# Designing a minibinder against the copper chaperone PCu(A)C

The target is the copper chaperone PCu(A)C from Rhodospirillales.

Target sequence: MTMPAAASKGPITVTGAWARPTIAKMKISAAYFAATIADGATDTLIAAKTPVADKAELHQHIMQGDVAKMRPVDAVPLSPGHPVVFQPGGYHIMIMGVKNPPLREGTTFPLTLTFEKAGDVTVTVNVSKMGSGMSHGTMDHGKMDHGQHK

Starting binder sequence: GRFIMEAILGNITAYVYEARDSYIFVARDDKGRVLDVEEVPKSELKTHEMVFFKLFEIRYNLEKQ

Predicted starting complex, target first:
């Protein structure tokens, strides 16, 4: 098990990976991170997997009026100067069918992100209910407009 | 109840309606047929994130049948 840190492969850098603890008896979680690509390159995030669950899928949270809509996403493009941010209320990795043991605060697990050109990049995900801790210090979870039903 | 959330996952769409004291989850197939209905008290799902996760749990469990 490695300390949470940036993971890099070729021009791709992935930082700040964290996930919610599993809630009650539900075998569901969501993972978040930021990804950037170096100048002179482009790529596309197309898949995710993890040994701790049956499925990991790319999804997007969209508000349409007062209704929250969750859509699968086939691909997320990366280009220089345009970081891709997975955060509550936006893109997320849905982790479904979480195996035993459940995901507990303060633990870690591996998440493999598949990029079309760079291939697989595996990051260490920190399980945290508030996004607290080293990997989440730059994310703004409490400053977003909450006037919509959430 | 008031329609507040939906998730589209393949051939199943799950819908969430908010009533006074509960959330009502309805799952439908791609022909609109109801596959499952669950009513869950708000006391058990205290945040919208928990409602969101329950929605995906129902959809995931239907895929595993």
């Amino acid at each position: 098990m490695t300390m949470p840190a940036a993971a890099s492969k070729g021009p791709i850098t992935v930082t700040g990976a964290w996930a919610r603890p599993t809630i009650a008896k539900m075998k569901i979680s969501a993972a978040y991170f930021a990804a950037t690509i170096a100048d002179g390159a482009t790529d596309t995030l197309i898949a995710a997997k993890t040994p701790v669950a049956d499925k990991a899928e790319l999804h997007q949270h969209i508000m349409q009026g007062d209704v929250a809509k969750m859509r699968p996403v086939d691909a997320v493009p990366l280009s220089p100067g345009h970081p891709v941010v997975f955060q509550p209320g936006g893109y997320h990795i849905m982790i479904m069918g979480v195996k035993n043991p459940p995901l507990r605060e303060g633990t870690t697990f591996p998440l493999t992100l598949t990029f079309e050109k760079a291939g697989d990049v595996t990051v260490t995900v920190n399980v945290s209910k508030m996004g607290s801790g080293m990997s989440h210090g730059t994310m703004d979870h409490g400053k977003m407009d909450h006037g919509q039903h959430k | 109840g008031r329609f507040i959330m939906e998730a589209i996952l393949g051939n199943i769409t799950a819908y969430v309606y908010e009533a006074r004291d509960s959330y009502i989850f309805v799952a439908r197939d791609d022909k609109g047929r109801v596959l499952d209905v669950e009513e869950v008290p708000k006391s058990e799902l205290k945040t919208h994130e928990m409602v969101f996760f329950k929605l995906f749990e129902i959809r995931y469990n239907l895929e595993k049948q």

However plausible they look, all structures and binding outcomes here are computed predictions, not measurements.

## Trial 1: Phe52Met

Could you check whether Phe52Met gives the target a stronger partner than the starting binder?

Prediction: yes, a stronger partner. Phe52, on the binder's helix, lies against target Met70, His92 and Met94, whereas methionine touches only Met70. The contacts don't explain the gain, though a flexible chain may fit more comfortably than a rigid ring. This becomes the working design.

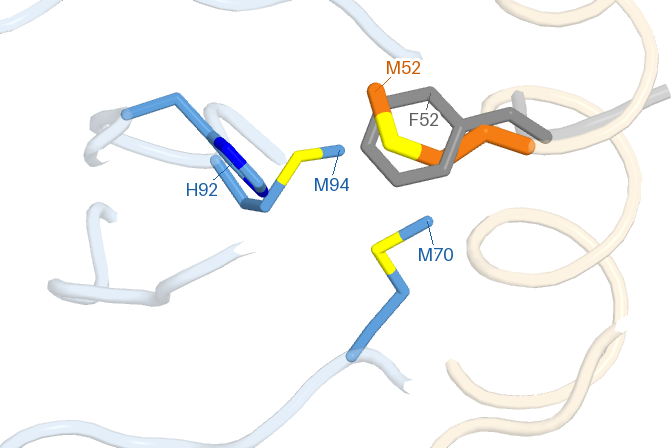
Phe52Met, with the old side chain in gray, the new one in orange, and target Met70, His92 and Met94 in blue. These views use one predicted model apiece and draw its polar contacts as dashes; only those that persist from model to model count as bonds in the text.

## Trial 2: Met52Phe and Tyr60Lys

Is Met52Phe with Tyr60Lys an upgrade over the working design?

Prediction: no, a downgrade, so neither stays. Phe52 regains target His92, but farther along the helix, Lys60 gives up tyrosine's hydrogen bond to target Asp54 and its packing against Asp54, Met96 and Gly97. Since Phe52 already fares worse alone, lysine's share is unclear.

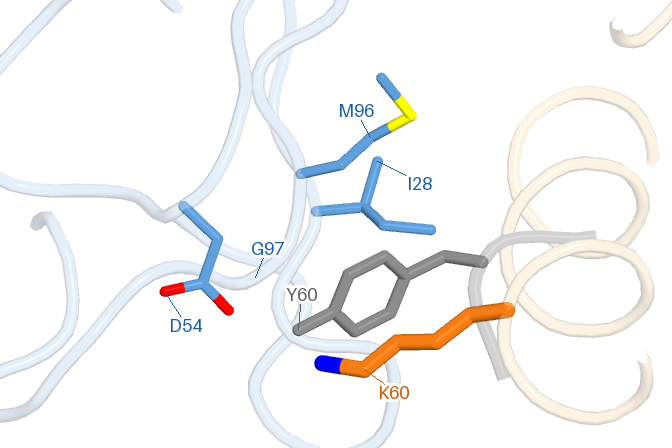
Tyr60Lys beside target Asp54, Met96 and Gly97.

## Trial 3: Met5Leu and Met52Gly

What do Met5Leu and Met52Gly do to binding?

Prediction: they weaken it greatly, and both are dropped. Leu5, on the binder's first strand, keeps target Ala68 but loses Met70, which Gly52 only grazes. Backbone hydrogen bonds to both target residues also disappear. Thinner packing may loosen the strand pairing, and glycine may destabilize the helix.

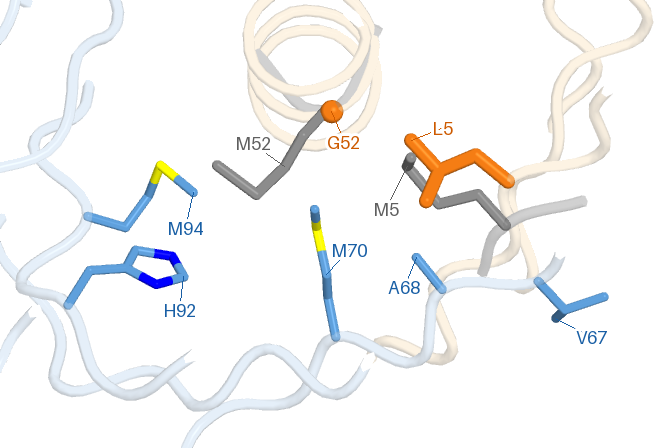
Met5Leu and Met52Gly near target Ala68, Met70 and Met94.

## Trial 4: Glu57Arg

True or false: Glu57Arg would boost the binder's affinity.

Prediction: false; affinity falls, so the helix keeps Glu57. Arginine still rests on target Met26 and adds hydrogen bonds to the backbone of Lys25 and Met26, but loses Ile28. Its positive charge may also sit poorly near target Lys25 and Lys27.

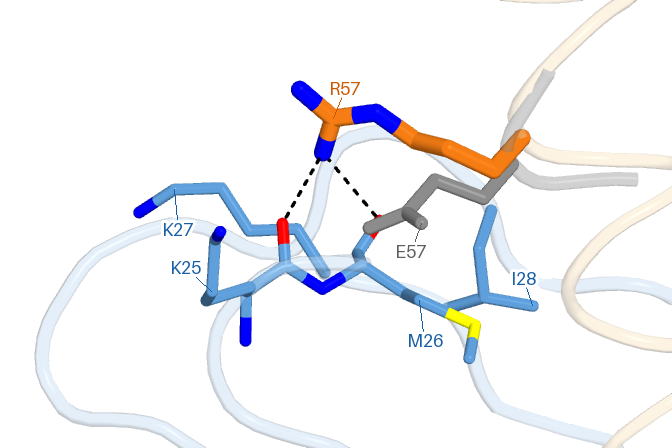
Glu57Arg with target Lys25, Met26, Lys27 and Ile28.

## Trial 5: Glu49Arg

Can you tell whether Glu49Arg gives the target a stronger partner?

Prediction: no, a weaker one. Glu49, on the helix, forms a salt bridge with target Arg20 and a hydrogen bond with Tyr32. Arginine forfeits both and brings like charges together, which probably explains the loss. Glu49 stays.

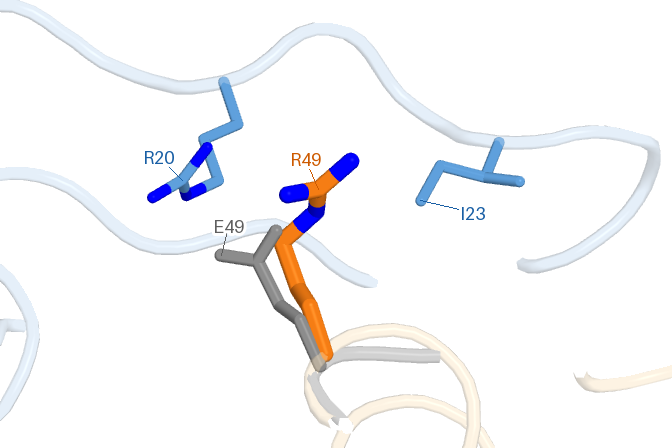
Glu49Arg near target Arg20 and Ile23, with the old binder overlaid on the new pose.

## Trial 6: Ile8Thr and Phe56Leu

Is Ile8Thr with Phe56Leu an upgrade for binding?

Prediction: no, a large downgrade, and neither is kept. On the strand, Thr8 preserves the backbone hydrogen bond to target Met70 but stops packing against Arg71. On the helix, Leu56 retains target Met94 but loses His59 and Met70. Either smaller side chain could leave the interface underfilled.

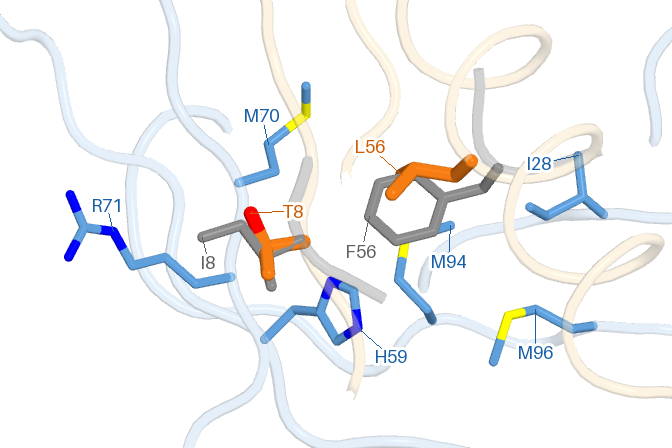
Ile8Thr and Phe56Leu with target His59, Met70, Arg71 and Met94.

## Trial 7: Ala7Leu and Phe56Tyr

What happens to binding with Ala7Leu and Phe56Tyr?

Prediction: it strengthens, and both mutations join the working design. Leu7 meets target Met70 as alanine does, but offers more nonpolar surface. Tyr56 keeps the ring's contacts, reaches target Ile28, and hydrogen-bonds to His59 and His92. A hydroxyl plausibly suits these histidines, though either mutation could supply the gain.

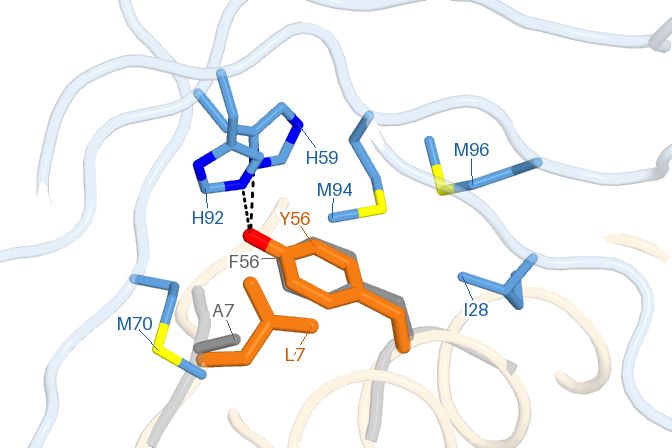
Ala7Leu and Phe56Tyr among target Ile28, His59, Met70 and His92.

## Trial 8: Glu6Phe and Met52Ile

True or false: Glu6Phe with Met52Ile would raise affinity.

Prediction: false; affinity stays about level, and neither is adopted. Phe6 preserves the strand's backbone pairing and its contact with target Lys69, and adds Val67. Ile52 touches target Met70 as methionine does. Binder Tyr56 loses its hydrogen bond to target His92, so small effects may cancel.

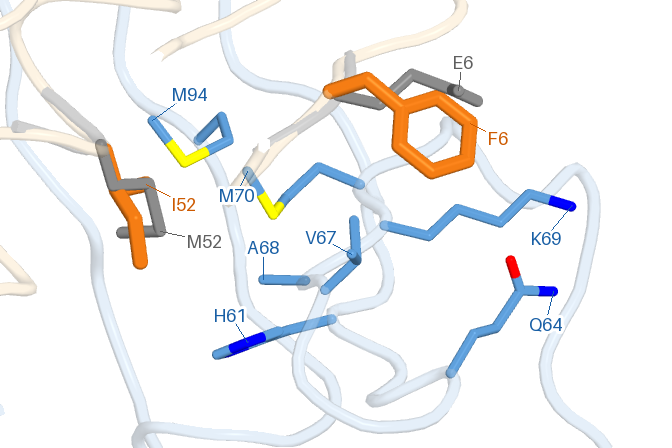
Glu6Phe and Met52Ile near target Val67, Lys69 and Met70.

## Trial 9: Leu9Met and Tyr60Ile

Would you expect Leu9Met with Tyr60Ile to make a stronger partner?

Prediction: no, an equivalent one, so the working design stands. Met9 takes over leucine's contacts with target His59 and Pro72. Ile60 keeps target Met96 while losing Asp54, Lys55 and Gly97, which suggests that tyrosine's wider reach is dispensable.

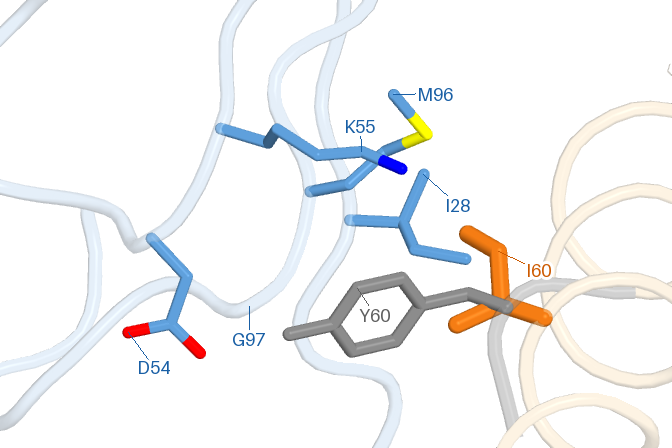
Tyr60Ile beside target Asp54, Lys55, Met96 and Gly97.

## Trial 10: Met5His and Lys64Asn

Are Met5His and Lys64Asn an upgrade together?

Prediction: no, a steep downgrade, and both are discarded. His5 keeps target Met70 and adds Ala68, but a polar ring may suit these nonpolar neighbors poorly. Asn64, on the helix, loses lysine's salt bridge to target Asp54, and binder Leu9 leaves target His59. The pair doesn't reveal which mutation costs more.

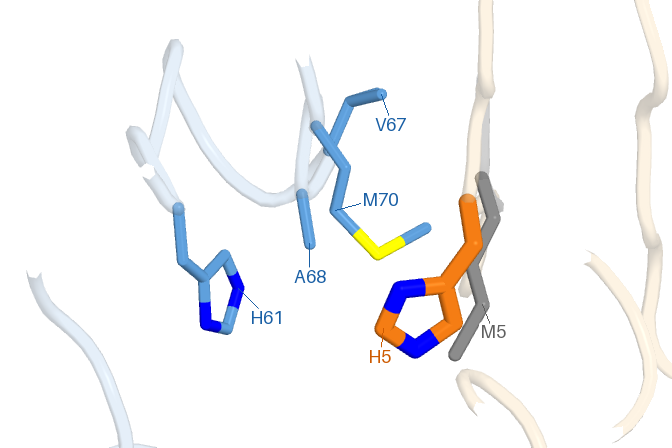
Met5His with target His61, Val67, Ala68 and Met70.

## Trial 11: Phe3Leu

What does Phe3Leu do to binding?

Prediction: nothing notable, so Phe3 remains. Both side chains lean on target Val67, suggesting that this strand position needs no aromatic ring. The hydrogen bond from binder Tyr56 to target His92 disappears without evident cost.

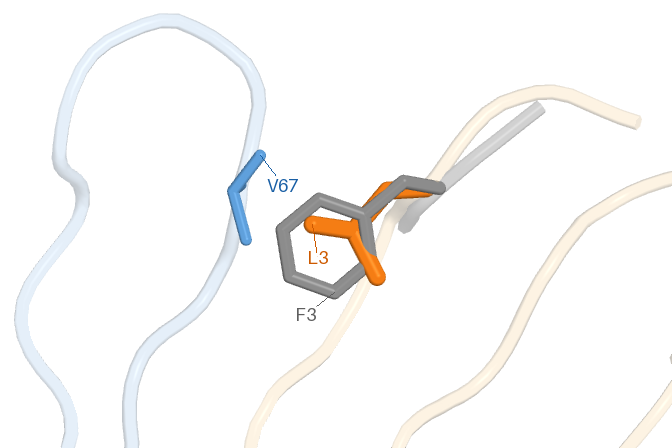
Phe3Leu next to target Val67.

## Trial 12: Glu49Lys and Tyr60Phe

True or false: Glu49Lys with Tyr60Phe would boost affinity.

Prediction: false; affinity drops, and neither is retained. Lys49 replaces the salt bridge to target Arg20 with a like charge. Phe60 packs as tyrosine does but cannot hydrogen-bond to target Asp54. The resemblance to Glu49Arg points toward the charge reversal.

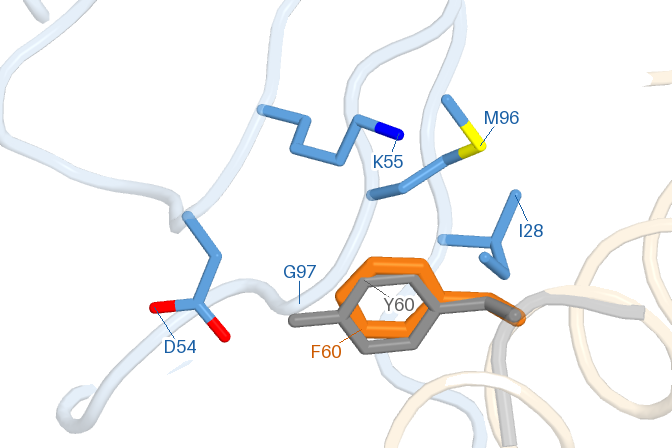
Tyr60Phe, one mutation of this pair, near target Asp54, Lys55 and Met96.

## Trial 13: Tyr60Phe

Could you work out whether Tyr60Phe alone makes a stronger partner?

Prediction: no, an equivalent one, and Tyr60 stays. The ring still contacts target Asp54, Lys55, Met96 and Gly97, and the missing hydrogen bond seems to matter little. That makes Glu49Lys the likely cause of the previous loss.

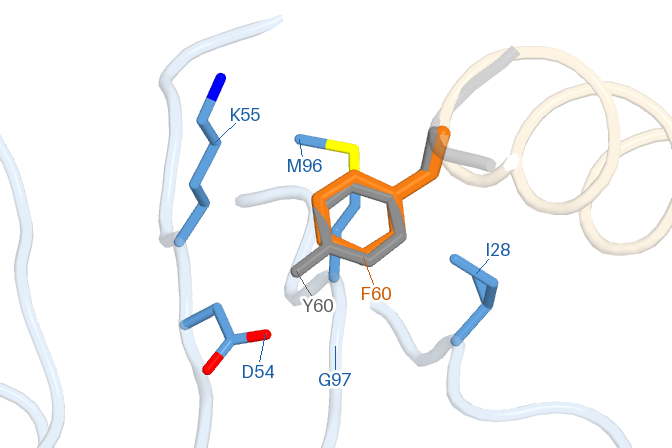
Tyr60Phe with target Asp54, Lys55, Met96 and Gly97.

## Trial 14: Glu6Leu and Leu7Trp

Is Glu6Leu with Leu7Trp an upgrade over the working design?

Prediction: no, a severe downgrade, so both are set aside. The binder shifts, and its backbone at position 6 pairs with target Asp66 and Ala68 instead of Ala68 and Met70. Binder Phe3, Ile4 and Met5 lose contacts. Tryptophan's bulk may push the strand out of register, though it isn't tested alone.

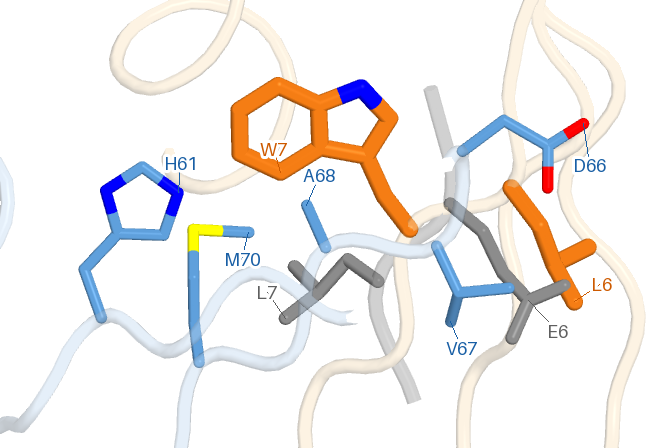
Glu6Leu and Leu7Trp near target Asp66, Ala68 and Met70, with the old binder overlaid on the new pose.

## Trial 15: Glu57Gln

How does Glu57Gln affect binding?

Prediction: binding holds steady, and the binder keeps Glu57. Like glutamate, glutamine lies against target Met26 and Ile28 and hydrogen-bonds to the Lys27 backbone. Together with the arginine result, this suggests that shape matters here while negative charge is optional.

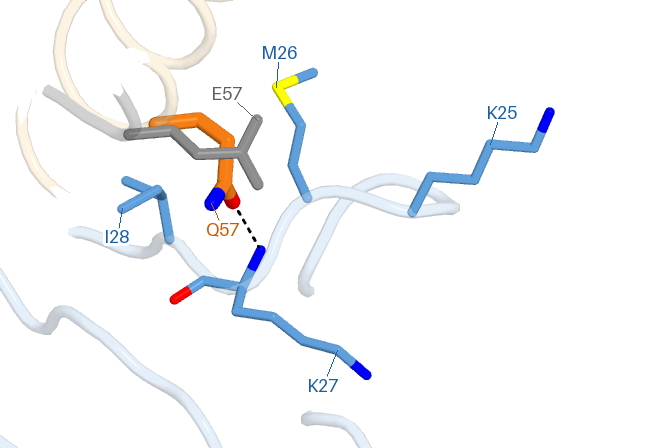
Glu57Gln beside target Met26, Lys27 and Ile28.

## Trial 16: Glu6Asp and Lys64Met

True or false: Glu6Asp with Lys64Met would increase affinity.

Prediction: true; affinity rises, and both enter the working design. Asp6 keeps the backbone pairing and forms salt bridges with target Lys69 and Arg71, where glutamate's side chain only packs against Lys69. Met64 gives up the salt bridge to target Asp54, while binder His48 gains a hydrogen bond to target His61. The shorter acid may place its charge better, but neither mutation is isolated.

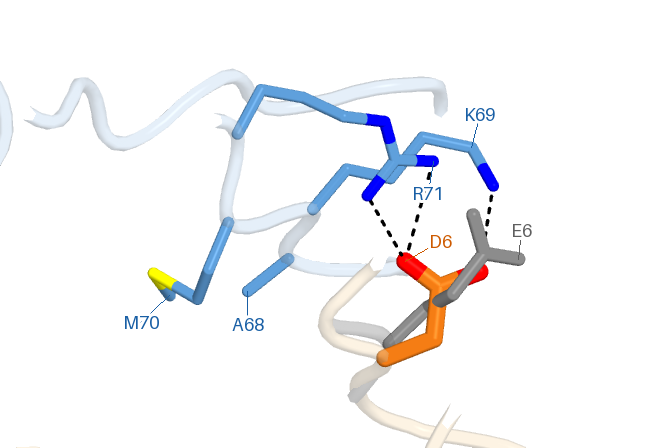
Glu6Asp with target Ala68, Lys69, Met70 and Arg71.

## Trial 17: Met52Phe

Can you judge whether Met52Phe now gives the target a stronger partner?

Prediction: no, a weaker one, so Met52 stays. The ring keeps target Met70 and adds Met94, but binder His48 and Glu49 lose their hydrogen bonds to target His61 and Tyr32, respectively. Phenylalanine may disturb how the helix sits.

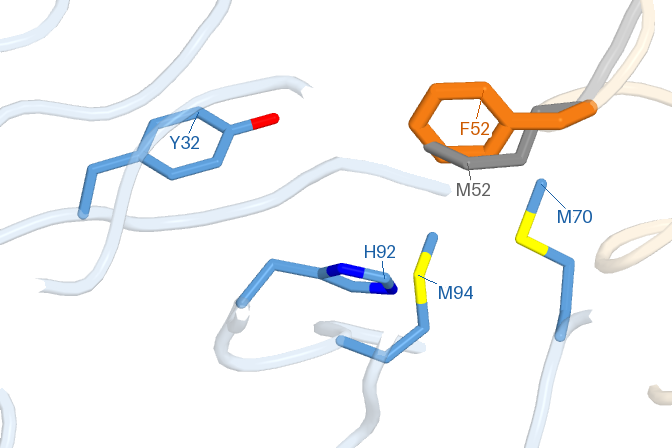
Met52Phe among target Tyr32, Met70, His92 and Met94.

## What this target wants from a binder

The best design, from trial 16, carries Glu6Asp, Ala7Leu, Phe52Met, Phe56Tyr and Lys64Met. It has a confidently modelled interface and is predicted to bind far better than the start.

Final sequence: GRFIMDLILGNITAYVYEARDSYIFVARDDKGRVLDVEEVPKSELKTHEMVMFKLYEIRYNLEMQ

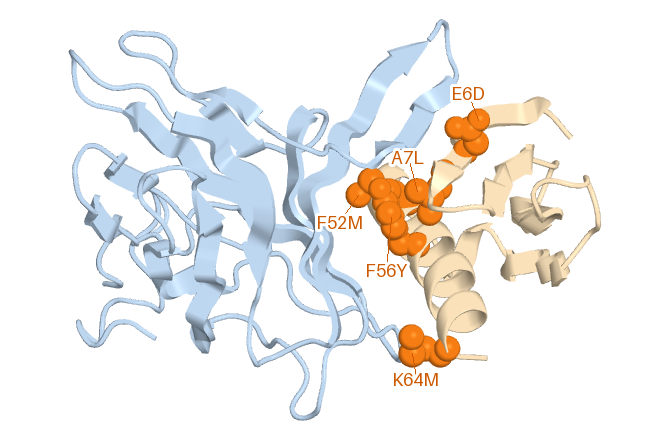
The final complex, with the target pale blue, the binder pale orange and the mutated side chains as orange spheres.

The predictions favor a binder strand whose positions 4, 6 and 8 pair with the backbone of target Ala68 and Met70. The preferred combination has nonpolar Met5, Leu7 and Ile8, with Asp6 facing target Lys69 and Arg71.

On the binder's helix, they favor an acid at 49 opposite target Arg20, a medium-sized aliphatic side chain at 52 against target Met70, and tyrosine at 56 beside target His59. Binder position 57 accepts glutamate or glutamine, while 3, 9 and 60 tolerate the nonpolar swaps tried.

The predictions argue against positive residues at binder positions 49 and 57 and phenylalanine at 52. Evidence from paired mutations alone also cautions against replacing Met5, putting tryptophan at 7 or glycine at 52, and shrinking the side chains at 8 and 56.